# Side-chain replacements in a nanobody against a DUF86 protein

The target was a DUF86 domain-containing protein from Bacteroidota. The site combined helices and adjoining loops, with a hydrophobic patch bordered by charged and polar residues.

Target sequence: MKKSERTYIHFIEDIVESISKILNYTNSYNFDDFKNDDKTVDAVIRNLEIIGEASNKIPINIREKYSSVPWDEMYRMRNKAIHEYFGVDYEIVWDIVSNYLPENLSQIKDILEIES

Starting binder, a 125-residue nanobody: EVQLQASGGGFVQPGGSLRLSCAASGYISDIAAIGWFRQAPGKEREFVSAILVGFGGSTYYADSVKGRFTISRDNSKNTVYLQMNSLRAEDTATYYCAPSFELFYIRQEEAYGYWGQGTQVTVSS

Folding the sequences together gives this model.
């Protein structure tokens, strides 16, 4: 396999690492804990950006091979602009962290095991 | 140029109901959400409701409409609906729908583009 074709494994690793960080940072939190902890909110948003950017760099043939993974949803986790004049919607961030990321982690870990 | 077109407005008595429809004039990729906003004369456009594309179709509402308005999406028709029940005079406005490409800013007018023509909703006795 060409070296360039194996480079996508690093992006899969980045997704796993960033999801794992988010879940660790928010461990034992409820929504009120989350929205009142600005440092954790910022760290979560930064890692969501990493997830979105990494998912977009995975080759199309790999994304098609694992089409049950919601690649388009992951890409939308990339926050194109952190607007200093607009507050992020904490409810949406929390819904993604609490309702979607644990399953995403499981899915991406399976891919990493297969492709490595 | 692609726009989301709102329709279904009209004149209705207080306590009445209307269903608004939002349809795209063409294909738009990378949409994060479809949102409804409204603008009364002399006021800024304000958030009403949004539905996410993906993520199980999660829905969000302005406090002023919670329990009275329901947003939904019919994927087979590529159409978003706003069911407005228990309408009040203060719901009188031009209603707009638009796509957002910013997942985490769906309540912010600035996160939306491709604004089409609105549909007038007038609630009066």
């Amino acid at each position: 396999m060409k070296k360039s074709e194996r480079t996508y494994i690093h992006f899969i690793e980045d997704i796993v690492e960033s999801i794992s960080k988010i879940l660790n940072y928010t461990n034992s939190y409820n929504f009120d804990d989350f929205k009142n902890d600005d440092k954790t909110v910022d760290a979560v948003i930064r890692n969501l950006e990493i997830i979105g950017e990494a998912s977009n760099k995975i080759p199309i043939n790999i994304r098609e091979k694992y089409s049950s993974v919601p690649w388009d949803e992951m890409y939308r986790m990339r926050n194109k602009a952190i607007h200093e004049y607009f507050g992020v919607d904490y409810e949406i961030v929390w819904d993604i962290v609490s309702n979607y990321l644990p399953e995403n982690l499981s899915q991406i870990k399976d891919i990493l095991e297969i492709e490595s | 140029e692609v726009q989301l077109q709102a329709s279904g407005g009209g004149f209705v008595q207080p306590g009445g109901s209307l269903r608004l429809s939002c349809a795209a004039s063409g294909y738009i990729s990378d949409i994060a959400a479809i949102g409804w906003f409204r603008q009364a004369p002399g006021k800024e456009r304000e958030f009403v409701s949004a539905i996410l594309v993906g993520f199980g179709g999660s829905t969000y509402y302005a406090d002023s409409v919670k329990g009275r308005f329901t947003i939904s999406r019919d994927n087979s028709k590529n159409t978003v609906y706003l069911q407005m029940n228990s309408l009040r005079a203060e719901d009188t406005a031009t209603y707009y729908c638009a796509p957002s490409f910013e997942l985490f800013y769906i309540r912010q007018e600035e996160a939306y583009g491709y604004w089409g023509q609105g549909t007038q909703v007038t609630v009066s006795s």

Numbering is sequential along each chain and follows no antibody scheme. Every structure and outcome here came from a computer prediction of the interface, and none was measured in a lab.

## Candidate 1: D30N, F55V, L103I

The starting design was the first running best. Its Phe55 in CDR2 lay against target Glu73, Met77, Ile96 and Tyr100, and its Leu103 in CDR3 against target Arg76, Ile92 and Ile96. Its Asp30 in CDR1 had no steady partner.

The candidate scored far below the running best and could not be placed confidently on the target. Losing the Phe55 ring may have removed too much packing in this background, but the replacements were not separated.

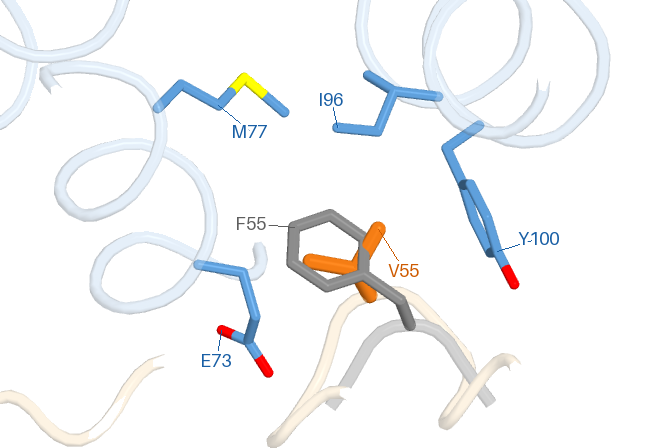
F55V is shown with the old side chain in gray, the new one in orange, and target Glu73, Met77, Ile96 and Tyr100 in blue. The close-ups each come from a single predicted structure, whose polar contacts are dashed; the description keeps to bonds found in a majority of the models.

## Candidate 2: D30E

Binder Asp30, which lacked a lasting contact, was lengthened by one methylene. The result scored about level with the running best and was not kept. Glu30 only grazed target Tyr75, Arg76 and Lys80, so its negative charge probably stayed too peripheral to matter.

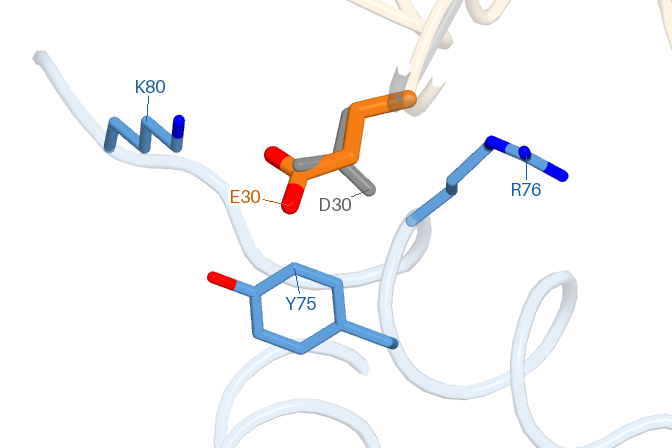
D30E is shown with target Tyr75, Arg76 and Lys80.

## Candidate 3: L103Q, F104L, Y105R

Three neighbors in CDR3 changed together. Next to Leu103, binder Phe104 sat among target Leu48, Met77, Val88, Ile92, Val93 and Ile96. Binder Tyr105 hydrogen-bonded to target Asn79 and covered the loop residues His83, Phe86, Gly87 and Val88.

This combination scored below the running best. Gln103 reached the backbone of target Glu73, but Leu104 retained only a backbone hydrogen bond to target Asp89, and Arg105 touched just Gly87 and Val88 of the loop. Poorer coverage of the hydrophobic patch was the likely cost.

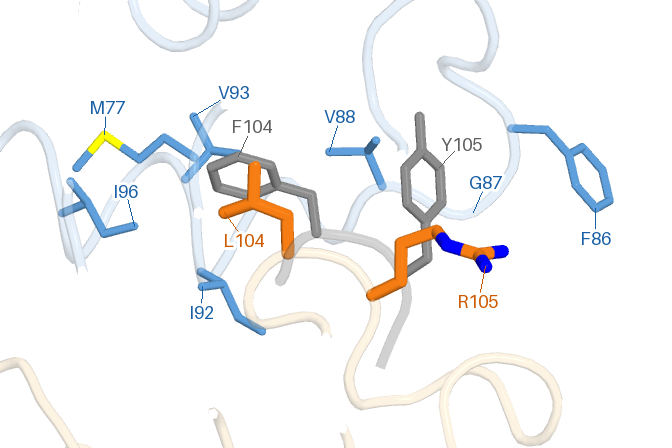
F104L and Y105R appear with target Met77, Phe86, Gly87, Val88, Ile92, Val93 and Ile96.

## Candidate 4: I31V, L103W, F104Y

Binder Leu103 and Phe104, both on the hydrophobic patch, were enlarged, while Ile31, which brushed target Arg76, was shortened. The design scored far below the running best.

Trp103 added contact with target Met77. Tyr104 hydrogen-bonded to that residue's backbone but lost target Leu48, Ile92 and Ile96. The hydroxyl or the bulky neighboring indole may have shifted the ring out of its nonpolar seat.

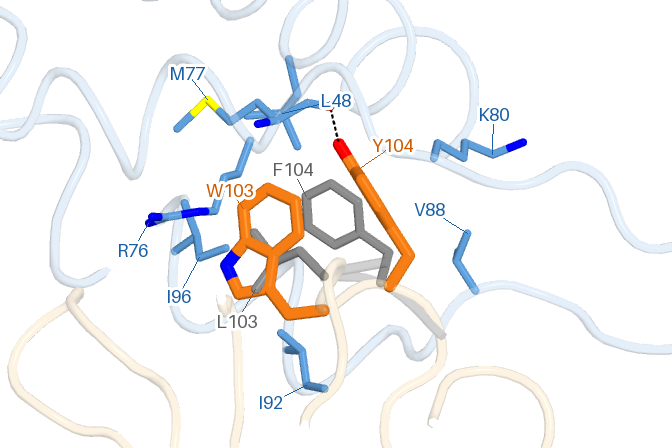
F104Y and L103W appear with target Leu48, Arg76, Met77, Lys80, Val88, Ile92 and Ile96.

## Candidate 5: G54E, F55G, E102L

Binder Gly54 skimmed target Glu73, and binder Glu102 skimmed target Asn79, Lys80 and Ala81. Both were replaced along with the well-packed Phe55. The candidate scored far below the running best, with no reliable binding mode. Removing the ring and putting an acid near target Glu73 were both plausible causes.

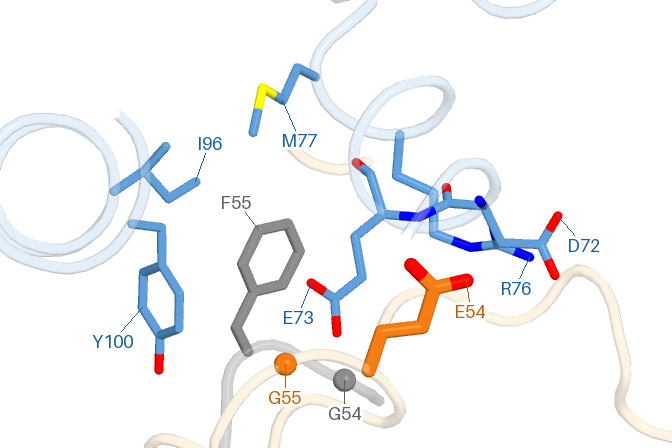
F55G and G54E are overlaid on the earlier design's pose, near target Asp72, Glu73, Met77, Ile96 and Tyr100.

## Candidate 6: G54R

Binder Gly54, in light contact with target Glu73, became arginine. This scored below the running best, even though Arg54 formed a salt bridge with target Asp72 and leaned on Glu73. The contacts did not explain the drop. Possibly the loop needed the backbone freedom of glycine.

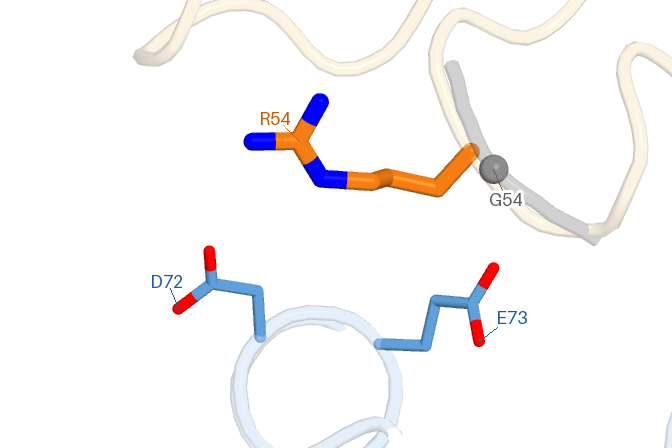
G54R is shown with target Asp72 and Glu73.

## Candidate 7: D30N, F55V, G56H

Two replacements from candidate 1 returned, at the unengaged Asp30 and the well-packed Phe55. They were joined by one at binder Gly56, which only grazed target Tyr100. The trio scored above the running best and was carried forward.

Val55 rested on target Pro70, while His56 lay against target Glu73 and Tyr100 and hydrogen-bonded to Glu73 through both backbone and side chain. Binder Ser58 gained a hydrogen bond to target Asp95, and Asn30 brushed target Arg76. Histidine seemed to take over part of the lost ring's packing while adding polar contacts.

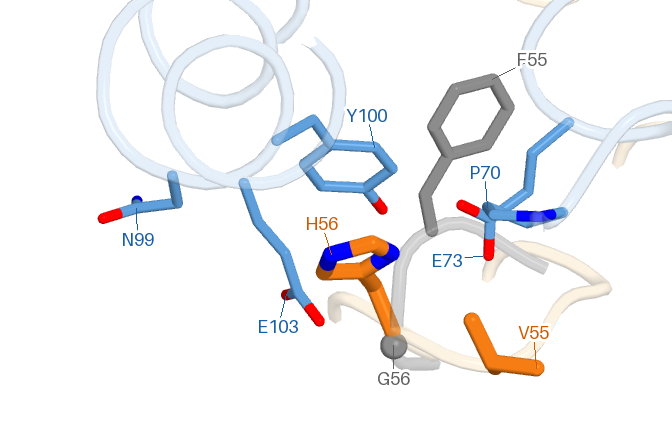
F55V and G56H appear with target Pro70, Glu73, Asn99, Tyr100 and Glu103, with the old binder overlaid on the new pose.

## Candidate 8: H56G

Binder His56, now engaged with target Glu73 and Tyr100, went back to glycine. The reversion scored far below the running best. Gly56 hardly reached Tyr100, and although binder Val55 moved onto that residue, binder Val53 lost its backbone hydrogen bond to target Arg76. This single replacement showed that the new design depended on His56.

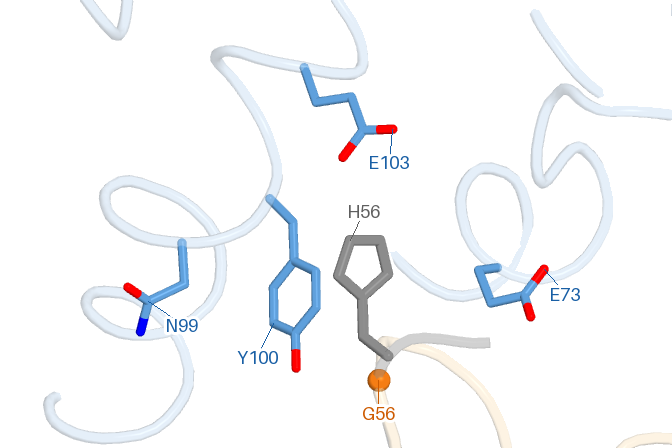
H56G is shown with target Glu73, Asn99, Tyr100 and Glu103.

## Candidate 9: H56N

The same histidine, with its hydrogen bonds to target Glu73, was exchanged for asparagine. The candidate scored far below the running best. Asn56 still touched target Tyr100 but no longer engaged Glu73. Polarity alone was apparently insufficient without the reach and flat face of the imidazole ring.

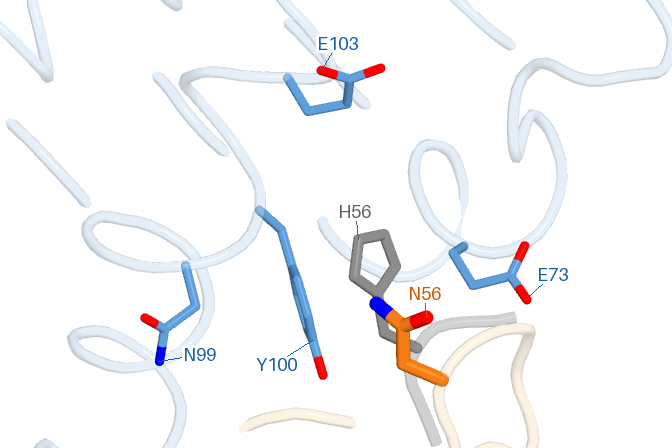
H56N is shown with target Glu73, Asn99, Tyr100 and Glu103.

## Candidate 10: L103I

Binder Leu103, lying against target Arg76, Ile92 and Ile96, became its beta-branched isomer. This scored above the running best and was kept.

Ile103 retained only Arg76, so the contacts offered no clear reason, though branching near the backbone may have favored a useful CDR3 shape. This design differed from candidate 1 only by His56, a good example of how strongly replacements can depend on their background.

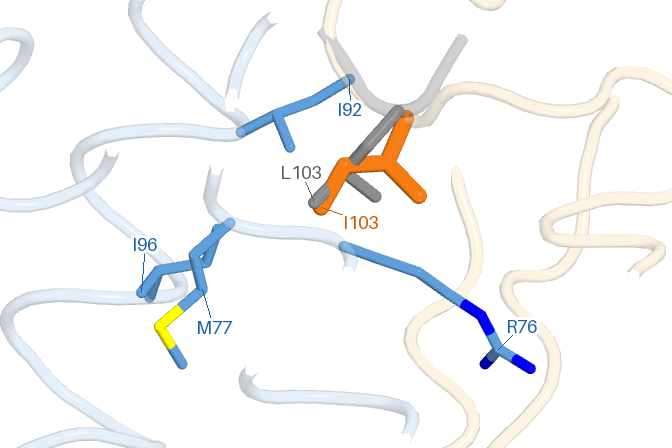
L103I is shown with target Arg76, Met77, Ile92 and Ile96.

## Candidate 11: F101R, Y105H, I106V

In the binder, Phe101 had no steady contact and Ile106 rested on target Ile92. Binder Tyr105 hydrogen-bonded to target Asn79 and spread over Ala81, His83, Phe86, Gly87 and Val88. Scoring above the running best, this candidate took its place.

His105 hydrogen-bonded to the backbone of target Lys80 and Ala81 and stayed against His83, while Arg101 and Val106 made only glancing contacts. Binder Ile103 gained a backbone hydrogen bond to target Asn79, and binder Phe104 traded target Val88 and Asp89 for Lys80 and Ala81. CDR3 seemed to fit this end of the target loop better, though no single replacement could be credited.

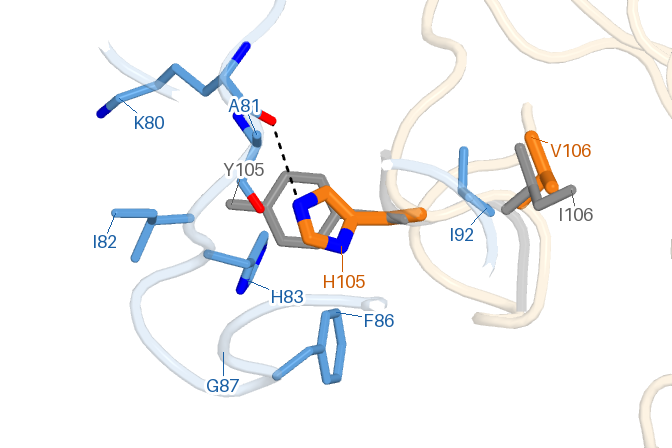
Y105H and I106V appear with target Lys80, Ala81, His83, Phe86, Gly87 and Ile92.

## Candidate 12: F104V

Binder Phe104, by now touching target Leu48, Met77, Asn79, Lys80, Ala81, Val93 and Ile96, became valine. The design scored far below the running best, and no dependable complex emerged. Valine was probably too short to fill the space, which pointed to the phenyl ring as a central anchor.

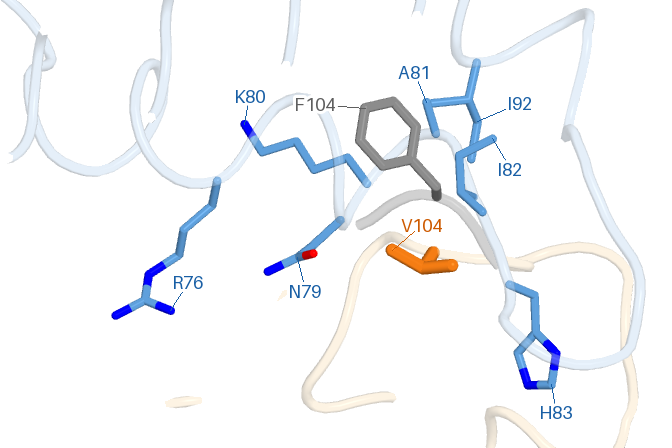
F104V is shown with target Arg76, Asn79, Lys80, Ala81, Ile82, His83 and Ile92.

## Candidate 13: I31V, L52F, F104G

Binder Ile31 made a backbone hydrogen bond to target Arg76, binder Leu52 brushed target Tyr100, and Phe104 occupied the hydrophobic patch. With all three replaced, the candidate scored far below the running best and its placement was uncertain. Given candidate 12, losing the ring was probably enough, leaving the other replacements unjudged.

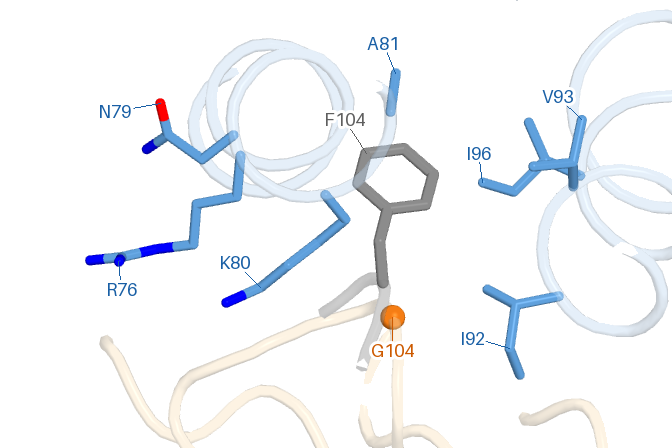
F104G is shown with target Arg76, Asn79, Lys80, Ala81, Ile92, Val93 and Ile96.

## Candidate 14: A32V, L52M, S58G

Binder Ala32 sat against target Arg76, binder Leu52 skimmed target Tyr100, and binder Ser58 hydrogen-bonded to target Asp95 and Tyr100. This set scored far below the running best.

Val32 still met Arg76, but Met52 had no stable partner and Gly58 lacked the serine's hydrogen bonds. Binder His56 also lost bonds to target Asn99 and Glu103, as did binder Val53 to target Arg76. Removing the hydroxyl may have loosened CDR2, although the other replacements could have contributed.

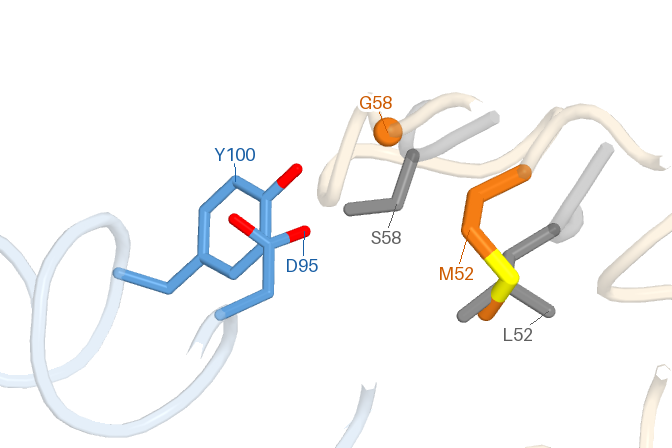
S58G and L52M appear with target Asp95 and Tyr100.

## Candidate 15: I31L, V53T, S58I

Binder Ile31 and Val53 both held target Arg76 through their backbones, while binder Ser58 bonded to target Asp95 and Tyr100. The candidate scored far below the running best and gave no trustworthy pose. Isoleucine would put nonpolar bulk where a hydroxyl had met a carboxylate, a plausible cause that was not tested alone.

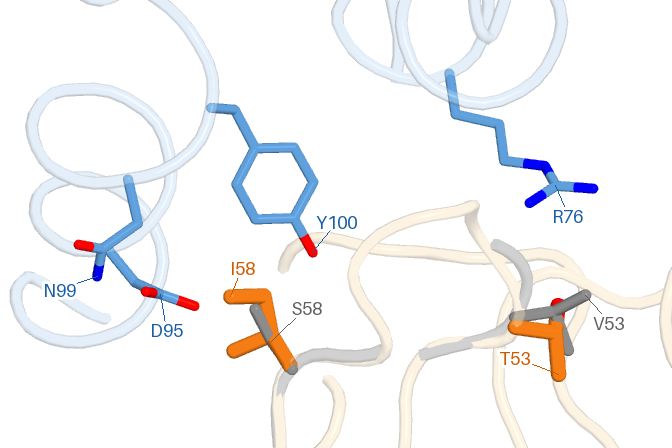
S58I and V53T are overlaid on the earlier design's pose, near target Arg76, Asp95, Asn99 and Tyr100.

## Candidate 16: I31V, V55Y, E110Q

Binder Ile31 bonded to target Arg76, binder Val55 touched target Pro70 and Glu73, and binder Glu110 lay on target Phe86. Their replacements together scored far below the running best.

Tyr55 settled against target Glu73, Ile96 and Tyr100, much as Phe55 once had, and binder His56 lost its hydrogen bonds to Glu73. Binder Val31 and Val53 no longer held Arg76, and Gln110 shifted to target Tyr85. A large ring at position 55 may have competed with His56 for the same surface.

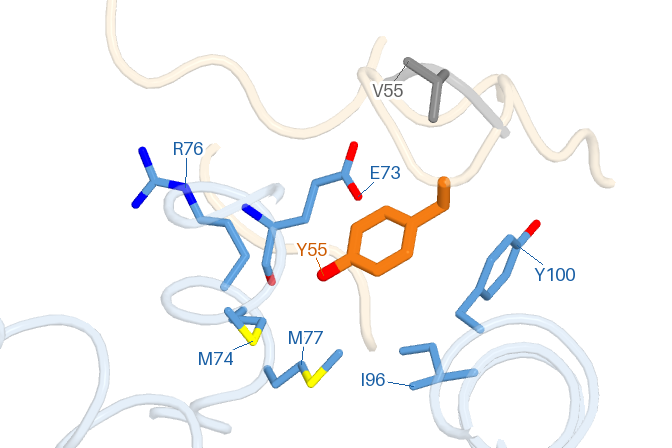
V55Y appears with target Glu73, Arg76, Met77, Ile96 and Tyr100, with the old binder overlaid on the new pose.

## Candidate 17: V106Y

Binder Val106, in faint contact with target Ile92, became tyrosine. It scored far below the running best, with no convincing placement on the target. Since isoleucine and valine had both been accommodated, the ring was probably too bulky for this spot or for the shape of CDR3.

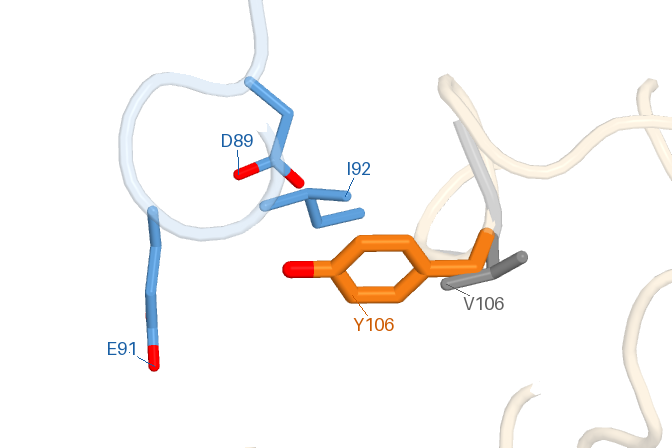
V106Y is overlaid on the earlier design's pose, near target Asp89, Glu91 and Ile92.

## The resulting design: D30N, F55V, G56H, F101R, L103I, Y105H, I106V

Candidate 11 was the overall best, carrying its own replacements and those of candidates 7 and 10. It scored far above the starting design, and its interface was predicted with confidence.

Final sequence: EVQLQASGGGFVQPGGSLRLSCAASGYISNIAAIGWFRQAPGKEREFVSAILVGVHGSTYYADSVKGRFTISRDNSKNTVYLQMNSLRAEDTATYYCAPSREIFHVRQEEAYGYWGQGTQVTVSS

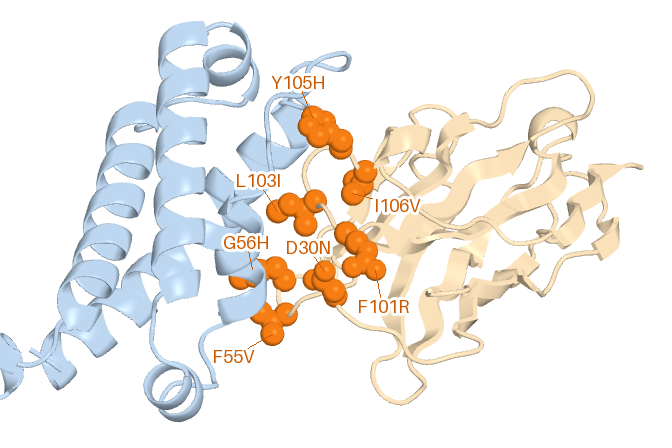
The final complex shows the target in pale blue and the binder in pale orange, with side chains that differ from the start as orange spheres.

## What this target wanted from a binder

The predictions favored two anchors, each supported by single replacements. One was phenylalanine at binder position 104, seated against target Leu48, Met77, Val93 and Ile96. The other was histidine at binder position 56, combining ring packing on target Tyr100 with hydrogen bonds to Glu73, Asn99 and Glu103.

Around them, isoleucine was preferred to leucine at binder position 103, and glycine to arginine at 54. Evidence from grouped replacements, and therefore weaker, supported a compact valine at 55 beside His56, serine at 58 facing target Asp95, and histidine at 105 against the target loop's backbone. The best design also held target Arg76 with the backbones of binder Ile31 and Val53. Binder Tyr60 bonded to target Asp95 and binder Arg107 paired with target Asp89 and Glu91, though neither was varied.

The predictions argued against shrinking either anchor or putting tyrosine at 106, and less directly against tyrosine at 104 or at 55 next to His56. Extra contacts alone were a poor guide, since a new salt bridge at position 54 came with a poorer outcome and reduced packing at 103 with a better one.